# Nanobody substitutions against an ArsR family regulator

The target was an ArsR family transcriptional regulator from Campylobacteraceae.

Target sequence: MVLNLTNSLQIYKKLLGEKKVEIIEFLATSPDKYGFINLTIDEICKATNSSKPTVIDTLALLRKKGVMKRIKNGVYKLTL

Starting nanobody, numbered sequentially along the chain: QVQLQESGGGLVQPGGSLTLSCAASGYTPGLKITGWFRQAPGKENEGVAAILMILGLPTYADSVKGRFTISRDNAKDTVYLRMNSLKPEDTAIYYCASLISNPRLRTETDYWGQGTQVTVSS

In silico complex, binder last:
């Protein structure tokens, strides 16, 4: 009766691209206890080994979907 | 620790509609994918639909595309499966399940509900 979701992450990697999923995974583990992500674009790039345009596009996607707000440079809040 | 509770199953006529709910409680950090899986008597379990929680991005099995819709309510941490145009072959126990991927801890953890019966019969 217990069943695993073994391939679901790979489906989203194909739909969004592996690097965008990696950035989103990193950001999903980044909020502090108040829900704030205190990371600059450059810090996100370094932590995920990603290009600056890819990080900017990923942050823009999350903001467009209404699940992240930019408070100021280097400070974001998840609004899930 | 995450716990999942399904609800909304029942008996329905062919062509009818049902909406299943999966309410989550508890918290685990990471990328969360929540989905519905079903198992009919004598058949293997199959994935029905999944949603990437942070983006609300759905995926569907081919057998249910156009008939089923997965969605989430961010405020309630609840995932829904709206099932339209139900057929006898949709009869199964439907399970809600979540995968949570945390690359910092190098963990992928799955959580499963207890299941809810959907019966499509005249």
């Amino acid at each position: 009766m217990v069943l695993n979701l073994t391939n679901s992450l790979q489906i989203y990697k194909k739909l969004l691209g592996e690097k965008k999923v990696e950035i989103i995974e990193f950001l999903a583990t980044s909020p502090d206890k108040y829900g704030f992500i205190n990371l600059t674009i450059d810090e996100i790039c370094k932590a995920t080994n990603s290009s600056k345009p890819t990080v900017i596009d990923t942050l823009a996607l999350l903001r467009k979907k209404g699940v992240m707000k930019r408070i100021k440079n280097g400070v974001y809040k998840l609004t899930l | 620790q995450v716990q999942l509770q399904e609800s909304g199953g029942g008996l329905v006529q062919p062509g009818g509609s049902l909406t299943l709910s999966c309410a989550a409680s508890g918290y685990t950090p990471g990328l969360k994918i929540t989905g519905w899986f079903r198992q009919a008597p004598g058949k293997e379990n199959e994935g029905v639909a999944a949603i990437l929680m942070i983006l609300g991005l759905p995926t569907y099995a081919d057998s249910v595309k156009g008939r089923f819709t997965i969605s989430r309510d961010n405020a309630k941490d609840t995932v829904y499966l709206r099932m339209n145009s139900l057929k006898p072959e949709d009869t199964a126990i439907y399970y809600c399940a979540s995968l949570i991927s945390n690359p910092r801890l190098r963990t992928e953890t799955d959580y499963w509900g207890q299941g809810t019966q959907v019966t499509v019969s005249s």

Every structure described here, and every gain or loss in binding, was computed rather than measured.

## 1. I33A and S98T

The first mutant, combining I33A in CDR1 with S98T in CDR3, was predicted to bind worse than the starting design. Binder Ile33 had rested against Ser8, Leu9 and Tyr12 of a target helix, whereas Ser98 only grazed target Leu5. The mutant could not be placed reliably. Alanine probably left a hydrophobic gap, although Thr98 may also have contributed. The starting design remained the current lead.

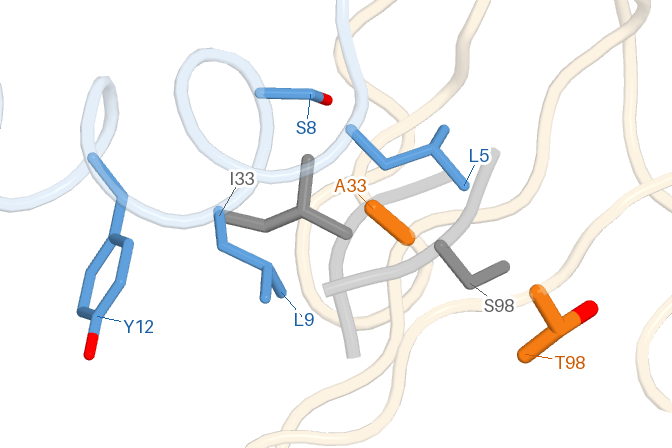
I33A and S98T near target Leu5, Ser8, Leu9 and Tyr12, with old side chains in gray, new ones in orange and target residues in blue. Each close-up shows one of several predicted models, with close polar atoms joined by dashes; a bond that most other predictions lack is treated as absent in the text.

## 2. I33Y and L52K

With I33Y and the CDR2 substitution L52K, predicted affinity fell sharply. Binder Leu52 had lain against target Tyr12 and hydrogen-bonded to it through the backbone. No dependable binding mode emerged for the mutant. A bulky ring at 33 and a charge at 52 could each have disturbed the nonpolar surroundings of Tyr12.

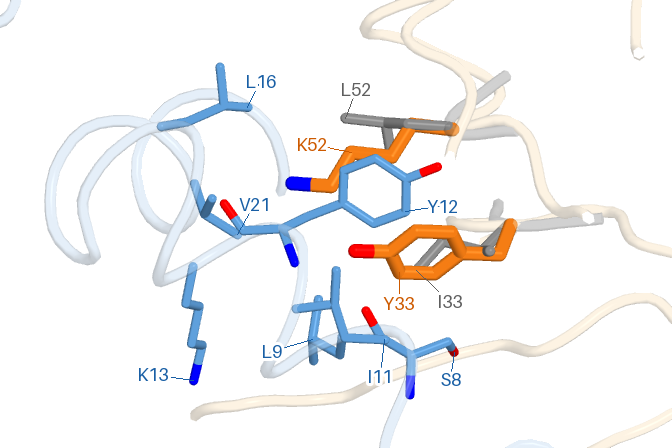
I33Y and L52K, laid onto the earlier design's pose, near target Ser8, Leu9, Tyr12 and Leu16.

## 3. A97L

A97L, in CDR3, was predicted to destabilize the complex. The methyl group of binder Ala97 had contacted target Leu5, as had binder Phe37 and Leu99. The mutant's position on the target was uncertain, but the result suggested that this cluster had little room for a larger side chain.

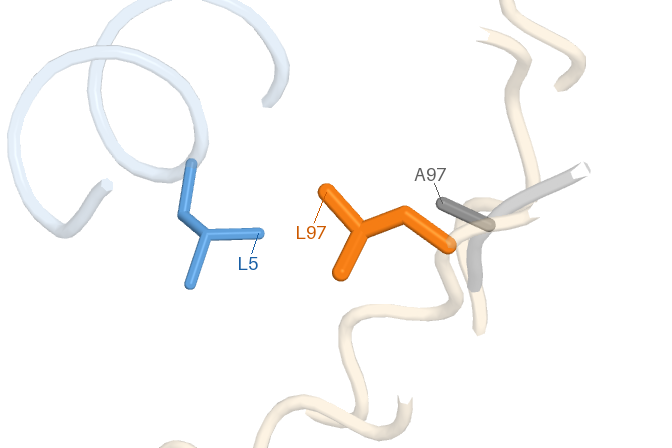
A97L beside target Leu5.

## 4. L57E and P58D

The modelled interaction became much weaker with L57E and P58D in CDR2. Binder Leu57 had touched target Tyr12 and Leu16 and made a backbone hydrogen bond to Tyr12, which Pro58 merely brushed. The new contacts could not be established. Two carboxylates were probably costly beside this hydrophobic surface, and losing proline may have loosened the backbone.

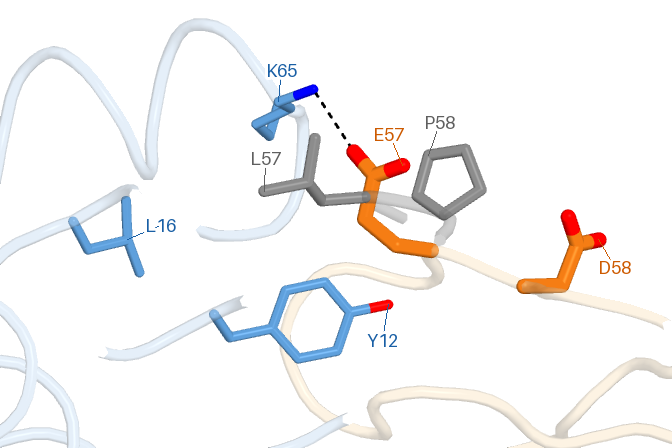
L57E and P58D near target Tyr12, Leu16 and Lys65.

## 5. P103G and R104K

Predicted affinity rose markedly with P103G and R104K in CDR3. Binder Pro103 had leaned against target Glu25, whereas Gly103 formed a backbone hydrogen bond to it. Lys104 kept the contact that arginine had made with target Thr29, added a hydrogen bond to that residue's backbone and reached target Phe26.

Proline lacks an amide hydrogen and restricts the backbone, so its removal may have let the loop engage this helix more closely. The share due to each substitution was unknown, and both were carried into the current lead.

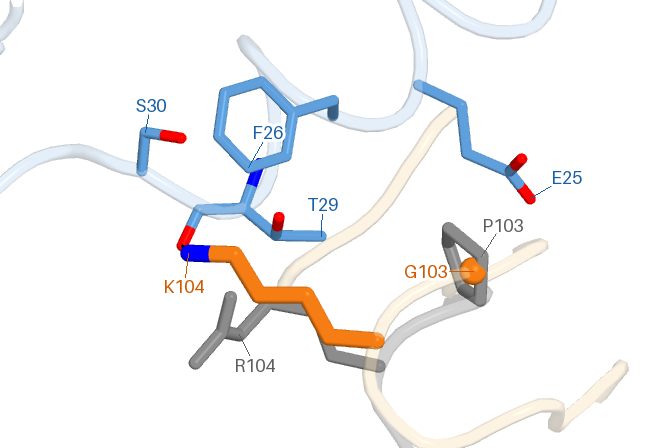
P103G and R104K with target Glu25, Phe26, Thr29 and Ser30.

## 6. D110N

The CDR3 substitution D110N was predicted to stabilize the complex. Binder residue 110 touched target Leu5 both before and after, so the contacts did not explain the gain. A neutral amide may have been easier than a carboxylate to shield from water beside a leucine. Asn110 joined the current lead.

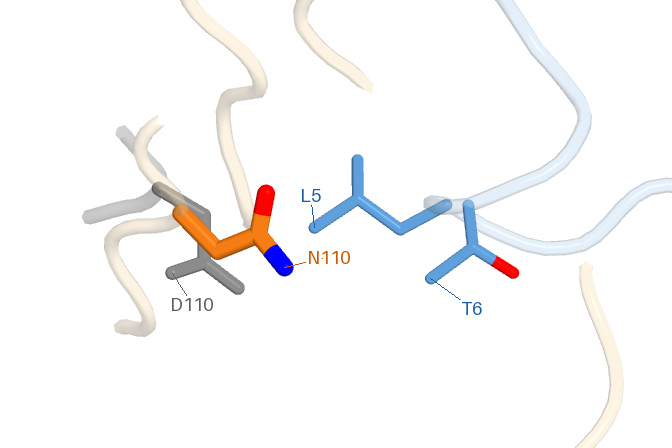
D110N near target Leu5 and Thr6.

## 7. I33S and L99H

The mutant carrying I33S and L99H was predicted to bind far worse than the current lead. Of the target residues that binder Ile33 had covered, Ser33 only skimmed Tyr12. In CDR3, His99 gave up the contact with target Leu5 and made marginal ones with Thr6 and Leu9.

Elsewhere, binder Leu31 parted from target Ile24, and binder Ala50 lost both its contact with target Leu3 and its backbone hydrogen bond to Tyr12. Making these aliphatic positions polar appeared to loosen the wider interface.

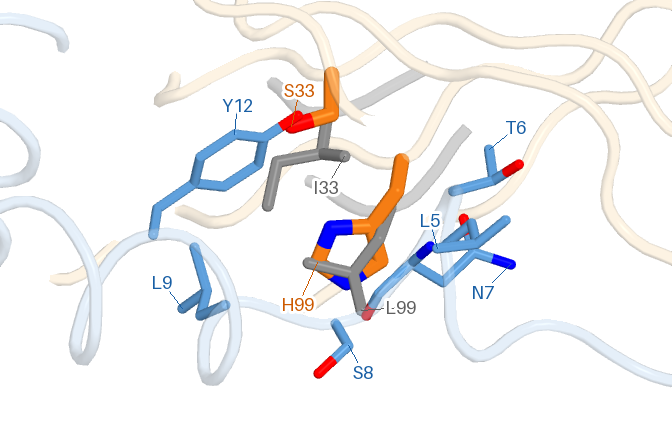
I33S and L99H near target Leu5, Thr6, Ser8, Leu9 and Tyr12.

## 8. L99F and N102D

L99F with N102D, both in CDR3, caused a large fall in predicted affinity. Binder Phe99 lay against target Leu9 instead of Leu5. Asp102 still touched target Thr29 but lacked the backbone hydrogen bond that Asn102 had made to Glu25, and binder Ala50 lost target Leu3.

New links from binder Leu55 to target Leu16 and from binder Asp62 to the target Met1 backbone did not compensate. The ring may have fitted poorly beside Leu5, and Asp102 may have been repelled by Glu25.

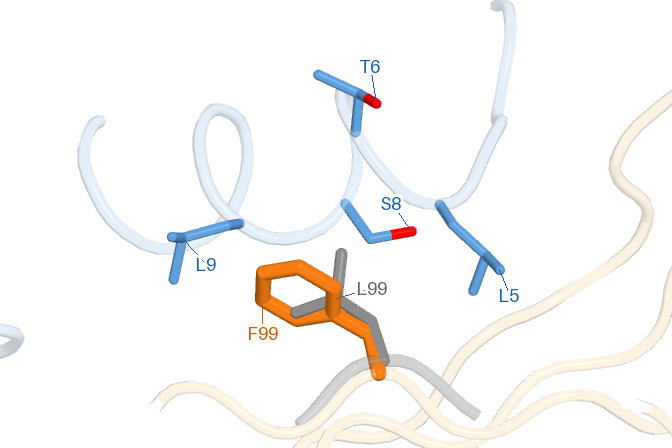
L99F with target Leu5, Thr6, Ser8 and Leu9.

## 9. I54F

I54F, in CDR2, was predicted to destabilize the complex strongly. Binder Ile54 had occupied a hydrophobic patch formed by target Ile24, Leu62, Val67 and Leu80. Phe54 lost Val67 but reached Ala28 and Leu78, while binder Leu55 gained target Leu16. These contacts did not account for so large a loss. Possibly the flat ring matched the patch less well than the branched isoleucine.

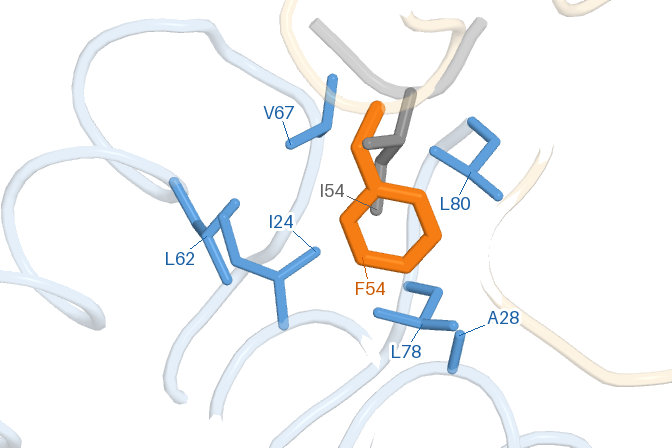
I54F among target Ile24, Ala28, Leu62, Val67, Leu78 and Leu80.

## 10. L52N and L57P

Together, L52N and L57P greatly weakened the modelled interaction. Both binder leucines had provided nonpolar contact and a backbone hydrogen bond to target Tyr12, and Leu57 had also met target Leu16. The mutant had no trustworthy pose. Asparagine offered less hydrophobic surface, and proline could have distorted the backbone that held Tyr12.

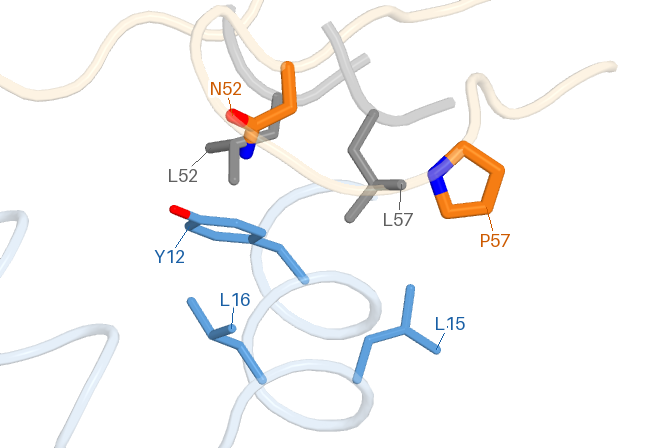
L52N and L57P near target Tyr12, Leu15 and Leu16.

## 11. L31S

Predicted affinity dropped steeply with the single CDR1 substitution L31S. Binder Leu31 had nestled against target Ile24 and Glu25, and without it the nanobody could not be positioned with confidence. Serine was probably too short and polar to cover this part of the helix.

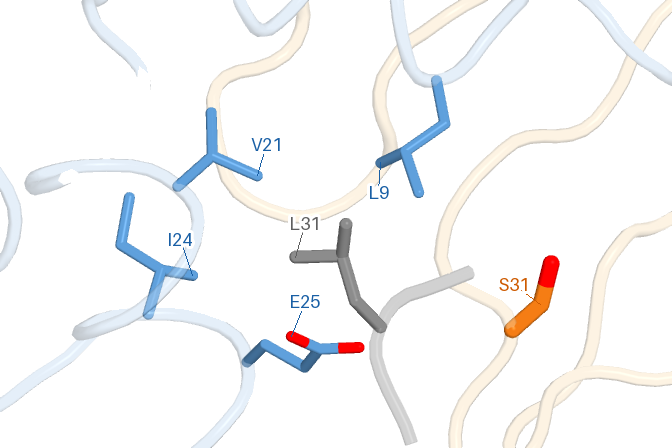
L31S, laid onto the earlier design's pose, near target Leu9, Val21, Ile24 and Glu25.

## 12. P29N and K104P

The combination of P29N in CDR1 and K104P was predicted to bind worse. Binder residue 29 stayed peripheral: proline had brushed target Thr29, and asparagine lightly touched Ala28, Thr29 and Pro31. Binder Pro104 made no stable target contact, forfeiting the lysine's contacts with Phe26 and Thr29 and its hydrogen bond. That was a plausible cause, although binder Leu31 also lost target Ile24 and neither substitution was tested alone.

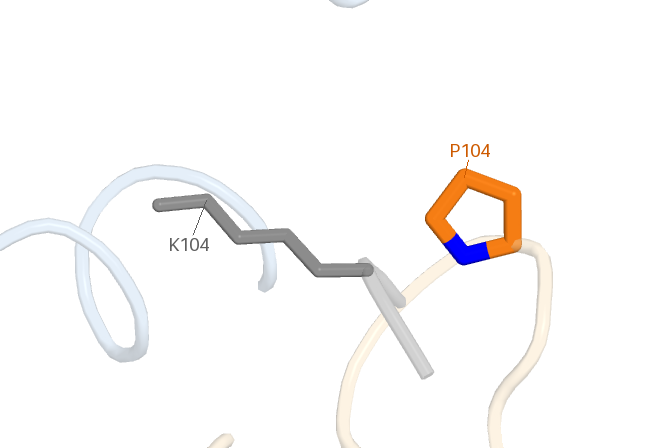
K104P, with the old binder laid onto the new pose and no target residue close enough to be drawn.

## 13. I33K and L57R

With I33K and L57R, the modelled interaction was far weaker. Binder Ile33 and Leu57 had both bordered target Tyr12, and no reliable arrangement was found once they were replaced. Together with the L57E mutant, this suggested that charge of either sign was poorly suited to this region.

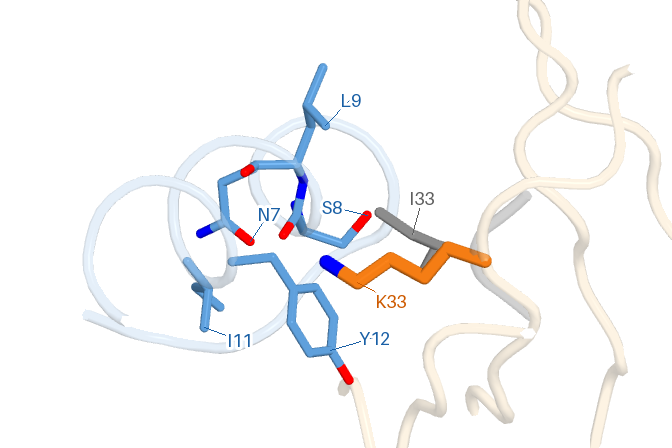
I33K, laid onto the earlier design's pose, near target Ser8, Leu9, Ile11 and Tyr12.

## 14. T59I and G103I

Introducing T59I in CDR2 and G103I raised predicted affinity. Binder Ile59 kept the threonine's contact with target Tyr12 and extended to Ile11. Binder Ile103 preserved the backbone hydrogen bond to target Glu25 while adding contact with Glu22, Glu25 and Phe26. Neighbouring Lys104 gained a hydrogen bond to target Ser30.

Both isoleucines probably buried additional nonpolar surface, and glycine's flexibility was evidently unnecessary for the bond at 103. Their separate effects were unresolved, and the pair entered the current lead.

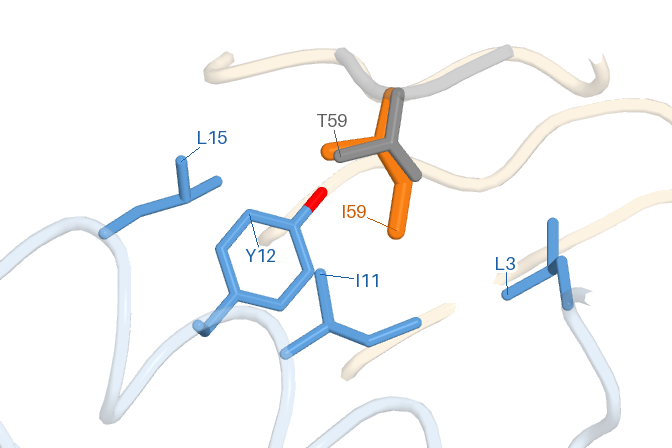
T59I with target Leu3, Ile11, Tyr12 and Leu15.

## 15. G30K

G30K, in CDR1, was predicted to bind much worse. Binder Gly30 had only skirted target Ala28 and Thr29, whereas Lys30 sat against Thr29. Binder Leu55 gained target Leu16 and Ile59 gained target Leu3, but binder Leu31, Ala50 and Asn102 lost target Ile24, Leu3 and Thr29, respectively. The lysine may have displaced Asn102 or disfavored a loop shape that glycine allowed.

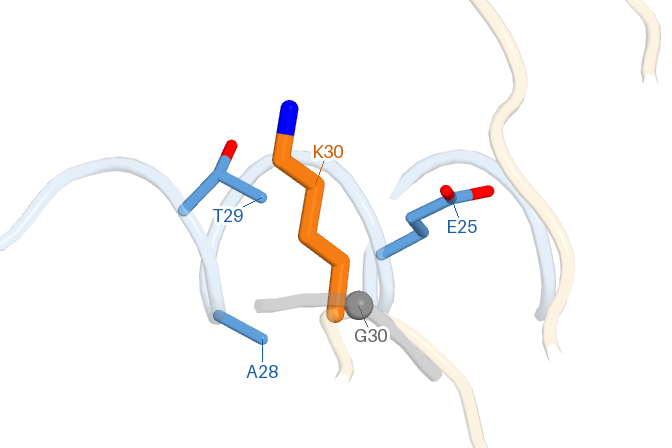
G30K near target Glu25, Ala28 and Thr29.

## 16. S101N

Predicted affinity fell with the CDR3 substitution S101N. Binder Asn101 hydrogen-bonded to target Glu25, as serine had, and also touched target Leu9. The contacts therefore left the loss unexplained, though a larger polar group beside a leucine may have been unfavorable.

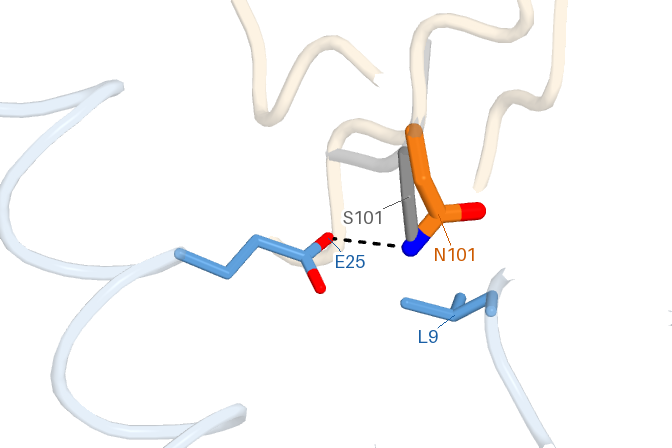
S101N with target Leu9 and Glu25.

## Final design and what the predictions favored

Mutant 14 was the best design overall. It differed from the start by T59I, P103I, R104K and D110N, had a confidently modelled interface and was predicted to bind far better.

Final sequence: QVQLQESGGGLVQPGGSLTLSCAASGYTPGLKITGWFRQAPGKENEGVAAILMILGLPIYADSVKGRFTISRDNAKDTVYLRMNSLKPEDTAIYYCASLISNIKLRTETNYWGQGTQVTVSS

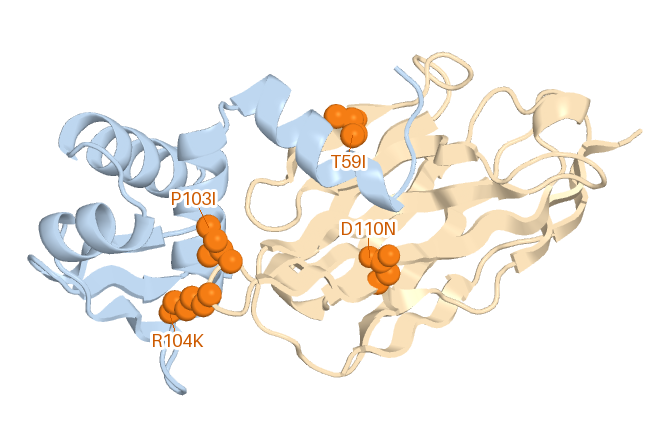
The final complex, with the target in pale blue, the binder in pale orange and side chains that differ from the start as orange spheres.

The predictions favored aliphatic side chains around target Tyr12: Ile33, Leu52, Leu57 and Ile59, with backbone hydrogen bonds from binder residues 50, 52 and 57. Target Leu5 was enclosed by binder Phe37, Leu99 and Trp112, with a small alanine preferred at 97 and a neutral asparagine at 110. Near target Ile24, the preference was for leucine at binder position 31 and isoleucine at 54.

Along target Glu25 to Ser30, the favored CDR3 combined a compact serine at 101, backbone hydrogen bonds from Asn102 and Ile103, and a lysine at 104 that reached Phe26, Thr29 and Ser30.

The predictions argued against polar or charged replacements for the aliphatic residues, aromatic rings at 33, 54 or 99, proline at 57, 103 or 104, and lysine in place of Gly30. Several of these preferences rested on paired substitutions and were correspondingly less certain.